# Substitutions in a nanobody directed at a Bacillota Smr domain protein

The target was an Smr domain protein from Bacillota.

Target sequence: MNRKGGMTMIRYVTAQQVEIDIHEMKREQAKKYLERFLSSANGNVREVTVIHGFSGGTVLRDMVQKGLKHHRIKAKLRSFNPGITILELN

Starting nanobody, numbered sequentially along the chain: EVQLVESGGRLVRTGGSLRLSCAASGDIPSIDNMGWFRQAPGKEREVVAEIWSESGTTWHADFVKGRFTISRDNAKNTVYLQMNSLKPEDTAVYYCAAMVEVSGGVFQSHWGQGTQVTVSS

Computed backbone of the complex, before any changes:
Amino acid sequence: MNRKGGMTMIRYVTAQQVEIDIHEMKREQAKKYLERFLSSANGNVREVTVIHGFSGGTVLRDMVQKGLKHHRIKAKLRSFNPGITILELN
Amino acid sequence: EVQLVESGGRLVRTGGSLRLSCAASGDIPSIDNMGWFRQAPGKEREVVAEIWSESGTTWHADFVKGRFTISRDNAKNTVYLQMNSLKPEDTAVYYCAAMVEVSGGVFQSHWGQGTQVTVSS
Repeated sequence: MNRKGGMTMIRYVTAQQVEIDIHEMKREQAKKYLERFLSSANGNVREVTVIHGFSGGTVLRDMVQKGLKHHRIKAKLRSFNPGITILELN
Repeated sequence: EVQLVESGGRLVRTGGSLRLSCAASGDIPSIDNMGWFRQAPGKEREVVAEIWSESGTTWHADFVKGRFTISRDNAKNTVYLQMNSLKPEDTAVYYCAAMVEVSGGVFQSHWGQGTQVTVSS
């Protein structure tokens, strides 16, 4: 995964599919960021790919998979790519 | 138990196309998702694409977006990887994998034997 810049990035792949890169954020900051995004996300957004990383530890992955709760989340998809989690939104 | 058998790998020219197949058998209901990985000589195994059994949602790695497509035929318990616009960099052994729930909340990966794809200049 090659990236320019080290800032958080939201990318709308389509109107329904968003990528959010949190891999350089601290756990608490990343959780609040995702919660705010989910609360304000357009109702058309159905899928969020959360890029949280893996090689620097599993803290962010565990937060996304186990700690993150929000009413818009329909399901959390387990990926073979350990650096991402896909959220299906209602 | 789940068994996976890949097929379809062969030699193709740059720019060519190829479809890989992965037939699953055994405890099919326990499969949460299936995917394709590849491993080139001297490189780590990397995920290429995934498909989730219940939703049909797909995911593709950036390095294959627009060129490769994962799909499935539930009637045959078979997952496919359609590979278009092949490049020499795509040369690798391609593995089918399944993420299987073995007990409540516990998952294991199952792998096929691999199928060789070689892309000539």

All structures and effects were computed rather than measured, with each effect resting on the assessment of a predicted interface.

## 1. A98W

With the starting nanobody as the template, A98W in CDR3 left predicted binding essentially unchanged. Alanine only grazed target F80, and the much larger tryptophan did no more, so the template kept its alanine.

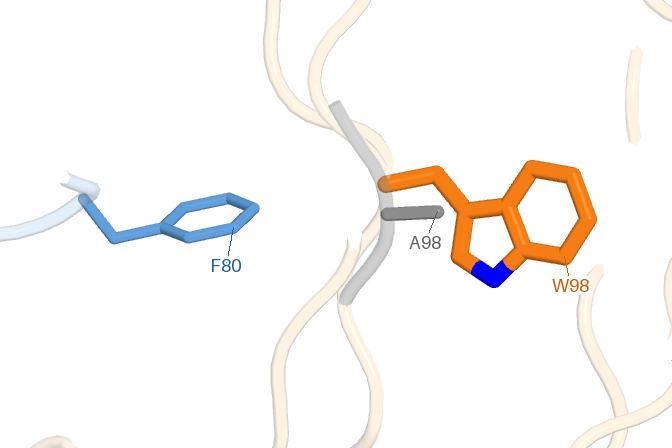
A98W near target F80, with the old side chain in gray, the new one in orange and target residues in blue. These views use one predicted model apiece and draw its polar contacts as dashes; the text counts only contacts that most of the models share.

## 2. E50L

The CDR2 substitution E50L was computed to be unfavorable and was discarded. Glutamate had lain against target S79 and F80, hydrogen bonding to S79 and to the F80 backbone. The leucine variant could not be placed reliably on the target, plausibly because a hydrocarbon side chain cannot supply those bonds.

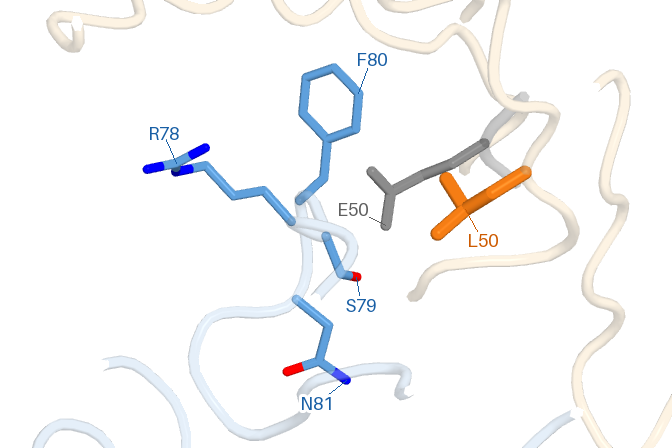
E50L beside target R78, S79, F80 and N81.

## 3. E50D

With E50D, the nanobody was predicted to bind far more tightly, and this variant became the template. Aspartate preserved the glutamate's hydrogen bonds and contacts with target S79 and F80, while binder framework residue V47 gained contact with F80. The shorter side chain may have let this target loop settle closer while still offering it a carboxylate.

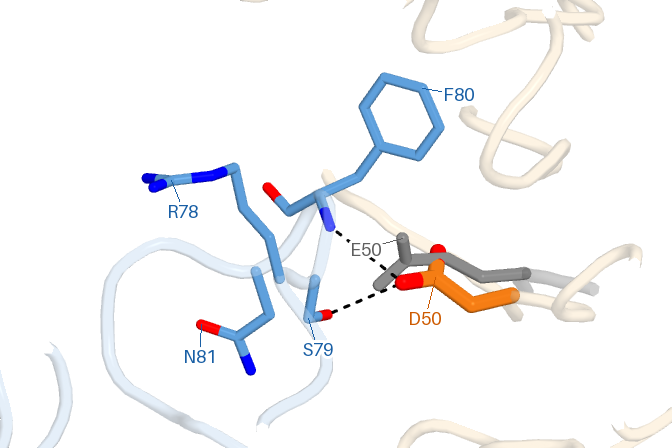
E50D with target residues R78, S79, F80 and N81.

## 4. N33R

The modelled interaction stayed about as strong after N33R in CDR1, and the template was unchanged. Asparagine had hydrogen bonded to the backbone of target R78 and touched F80. Arginine kept these interactions and also lay along R78 and S79, but binder M99 lost its contact with R78, which may have offset the gain.

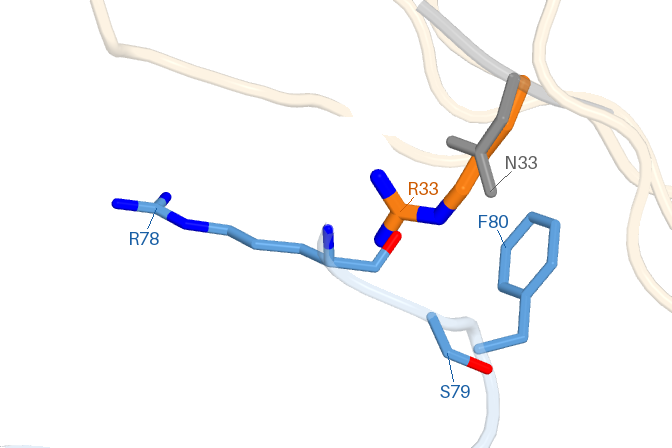
N33R alongside target R78, S79 and F80.

## 5. M34R+M99W

Together, M34R+M99W were computed to be neutral and were not retained. In CDR1, position 34 remained at the fringe of target F80 with either side chain. In CDR3, methionine had touched target R78 and F80, whereas tryptophan met only F80. The separate effects of the substitutions were not resolved.

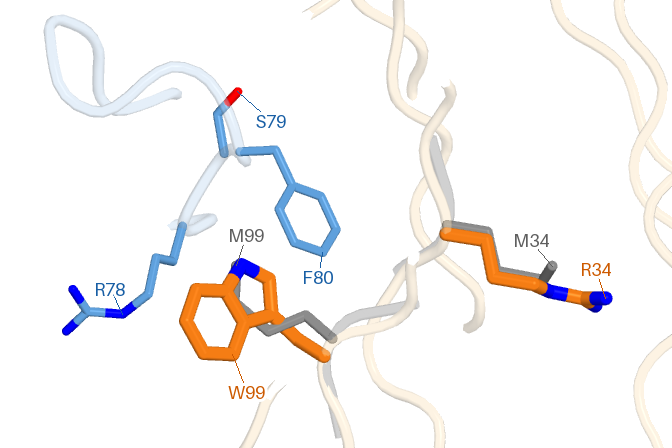
M34R+M99W with target R78, S79 and F80.

## 6. T57H

T57H in CDR2 was expected to give a much weaker binder and was rejected. Threonine had rested against target L77 and hydrogen bonded to E88. With histidine, no dependable arrangement of the complex emerged. Its broad, polar ring may have fitted poorly against these strand residues.

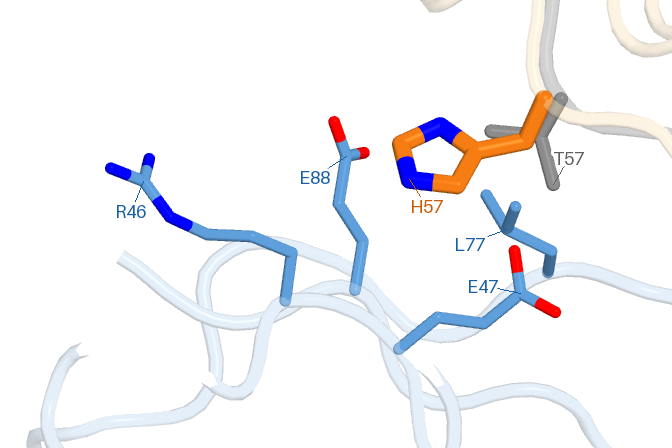
T57H among target R46, E47, L77 and E88.

## 7. S103T

Predicted binding was indifferent to S103T, and the template kept serine. Neither side chain at this CDR3 position made lasting contact with the target, so the added methyl group presumably had nothing to engage.

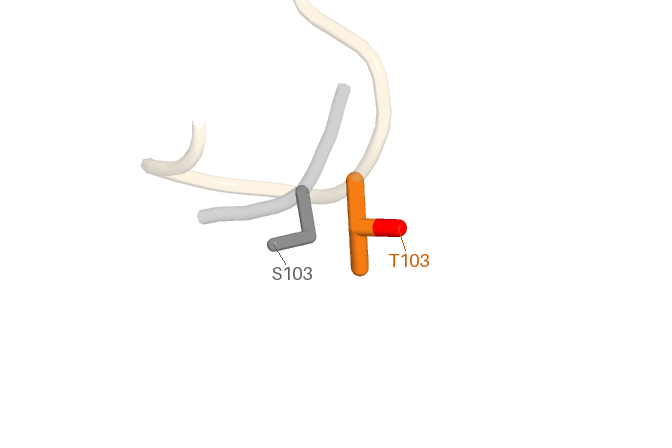
S103T, with no target residue close enough to be drawn.

## 8. W59Q

The modelled interaction became much weaker with W59Q in CDR2, so tryptophan stayed. It had covered target N81, I84 and I86, of which glutamine reached only I84. The large aromatic ring probably shielded the hydrophobic isoleucines in a way that a smaller, polar amide could not.

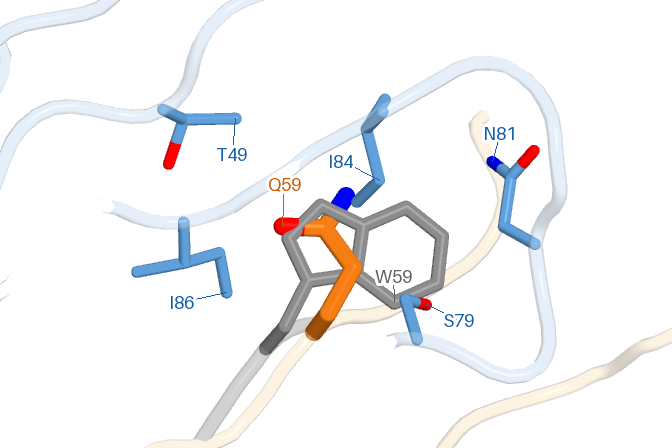
W59Q facing target T49, S79, N81, I84 and I86.

## 9. D50S

The D50S variant was predicted to bind more weakly and was set aside. Serine lost aspartate's hydrogen bonds to target S79 and the F80 backbone, retaining only a marginal contact with F80. Binder V47 also lost contact with that residue. A short side chain was apparently insufficient without the carboxylate.

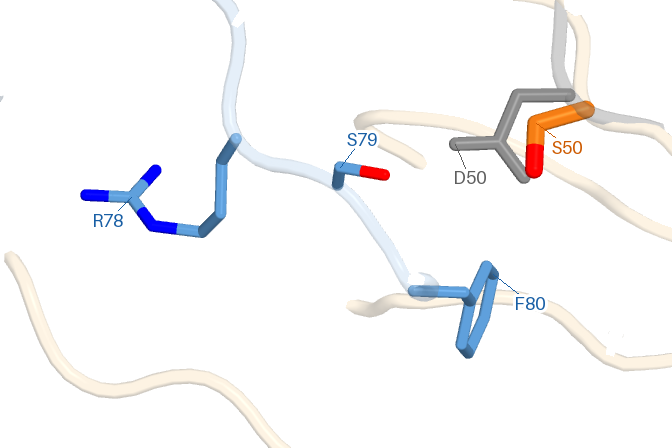
D50S next to target R78, S79 and F80.

## 10. T57I+S109E

T57I+S109E was computed to be favorable, and both substitutions entered the template. Threonine 57 had touched target L77 and hydrogen bonded to E88. Isoleucine gave up that bond but spread across E47, L77, I86 and E88. In CDR3, glutamate 109 leaned against target F80, which serine had only skimmed.

Elsewhere, binder S55 lost its hydrogen bond to target E88, and binder N33 and M99 lost close contact with target F80 and R78, respectively. Nonpolar contact around L77 and I86 may have outweighed these losses, although this step could not assign the gain to either substitution.

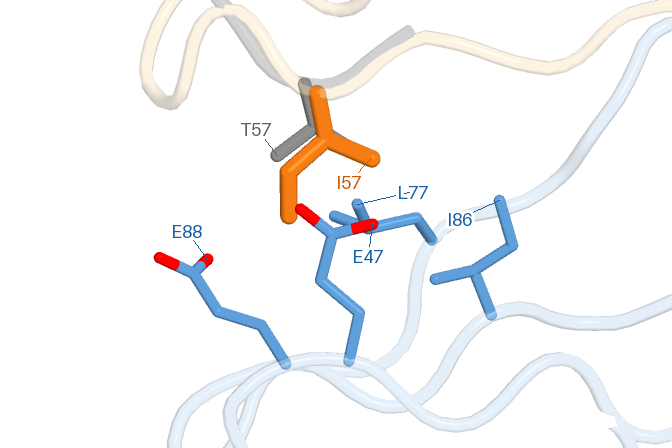
T57I against target E47, L77, I86 and E88.

## 11. D50E

The reversion D50E weakened the modelled interaction, and aspartate was kept. Glutamate made the same hydrogen bonds and contacts with target S79 and F80, while contact with target I86 passed from binder I57 to W59. These changes did not clearly explain the loss, but the result agreed with step 3 in favoring the shorter acid.

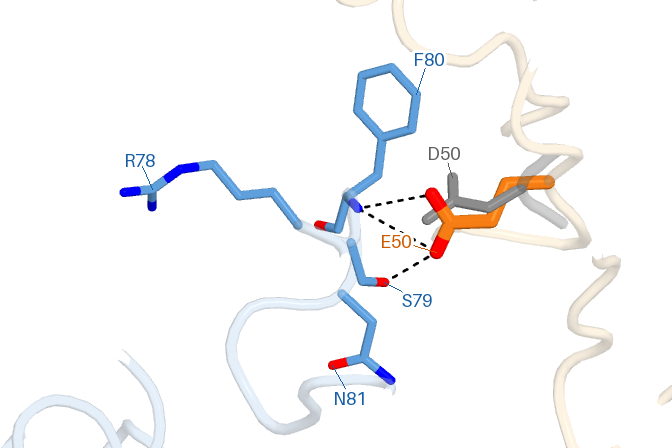
D50E near target R78, S79, F80 and N81.

## 12. S103T

Repeated on the newer template, S103T again made no appreciable difference to predicted binding and was not adopted. Binder W59 regained contact with target I86, but position 103 still had no stable partner on the target.

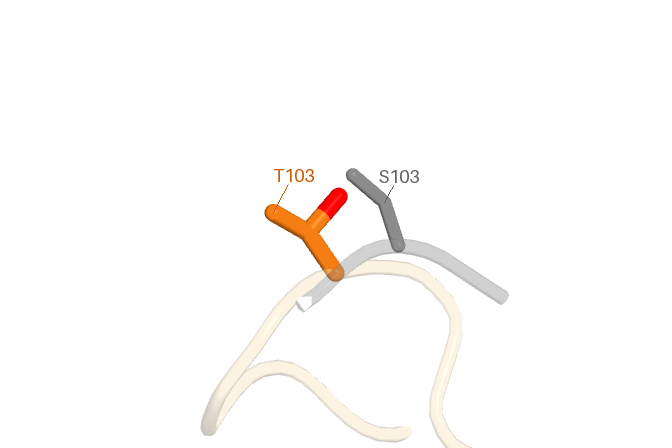
S103T shown alone, as no target residue lay near enough to draw.

## 13. S55R

S55R in CDR2 was expected to yield neither a stronger nor a weaker binder, and serine remained. Whereas serine had only brushed target L77 and E88, arginine lay against L77 and formed a salt bridge with E88. Binder M99 and F107 also gained contact with target R78. The cost of desolvating and ordering a long, charged side chain may have cancelled these additions.

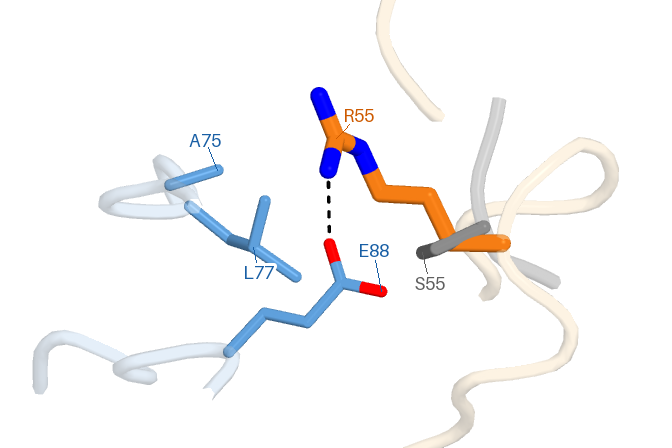
S55R with target A75, L77 and E88.

## 14. N33D

Weaker binding was predicted for N33D, which was dropped. In this template, asparagine made only glancing contact with target R78 and F80. Aspartate sat more firmly against F80, but binder D50 lost its close packing with target S79. Another carboxylate at the same loop may have repelled D50 and disturbed its fit.

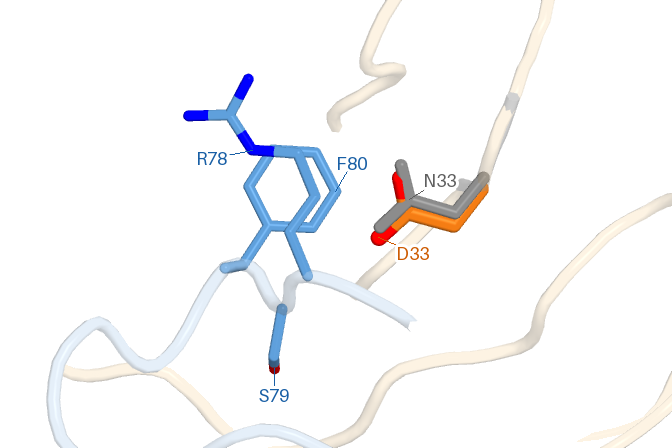
N33D beside target R78, S79 and F80.

## 15. E109L

E109L was computed to have little effect, so glutamate stayed in the template. Both side chains rested against target F80, and binder N33 regained contact with that residue in the leucine variant. The exchange suggested that a negative charge at position 109 was not essential.

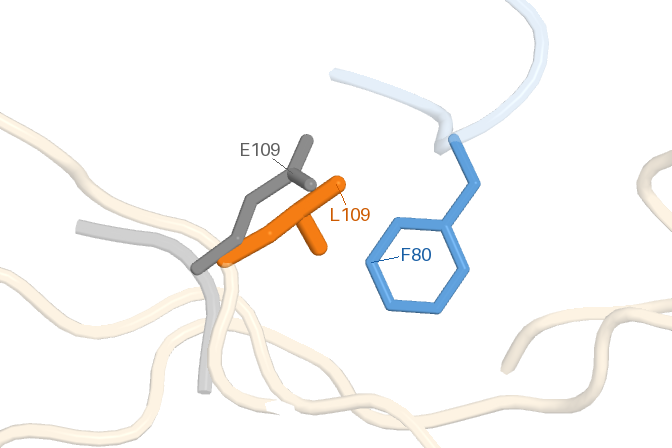
E109L next to target F80.

## 16. N33R

On the current template, the N33R variant was predicted to bind more tightly and was adopted. In place of asparagine's faint contacts with target R78 and F80, arginine hydrogen bonded to the R78 backbone and extended along R78, S79 and F80.

The same substitution had been neutral in step 4, when asparagine already made that hydrogen bond and binder M99 still had a contact with R78 to lose. After T57I+S109E, neither condition held, which may explain why arginine now helped.

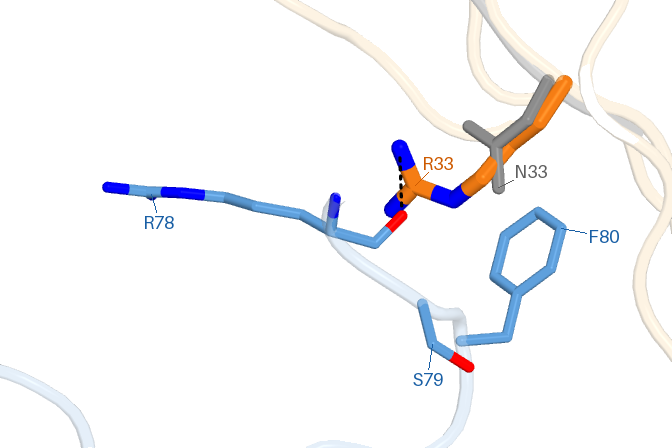
N33R along target R78, S79 and F80.

## The final design and what the predictions favored

The best design carried N33R+E50D+T57I+S109E. Its interface was modelled with confidence, and it was predicted to bind far more tightly than the starting nanobody.

Final sequence: EVQLVESGGRLVRTGGSLRLSCAASGDIPSIDRMGWFRQAPGKEREVVADIWSESGITWHADFVKGRFTISRDNAKNTVYLQMNSLKPEDTAVYYCAAMVEVSGGVFQEHWGQGTQVTVSS

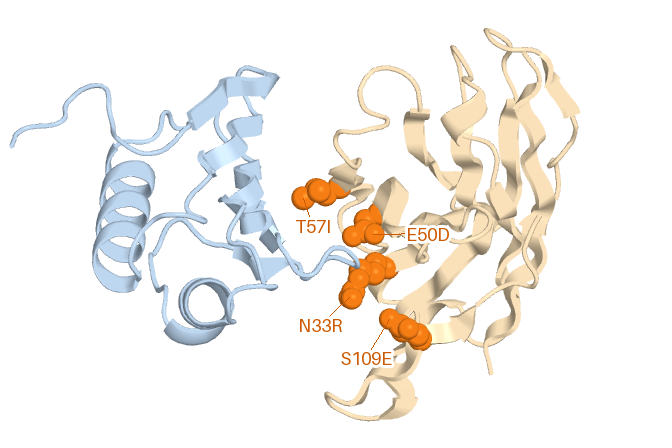
The whole final complex, with the target in pale blue, the binder in pale orange and side chains that differ from the start as orange spheres.

The predictions favored a binder that engaged both the target loop from R78 to N81 and the neighboring strands. In the loop, target F80 was surrounded by binder R33, F37, V47, D50, A97 and M99. Binder W52 spanned both regions, hydrogen bonding to the R78 backbone while touching L77 and I86. Framework K65 formed a salt bridge with target E19, although it lay near the like-charged R11. F37, V47, W52, K65 and A97 were never varied, so their preferences remained untested.

The clearest preference at the loop was for a short acid at binder position 50, able to hydrogen bond to target S79 and the F80 backbone. Aspartate surpassed glutamate and serine, and leucine fell below glutamate. Position 33 favored arginine once T57I+S109E was present, and disfavored aspartate.

Over the strands, the predictions favored a large aromatic side chain at position 59. Position 57 accommodated the β-branched threonine or isoleucine, the latter tested only alongside a change at 109. Glutamine at 59 and histidine at 57 were the choices most clearly to avoid. Added bulk at 98, threonine at 103 and a salt bridge from 55 brought no predicted gain in binding.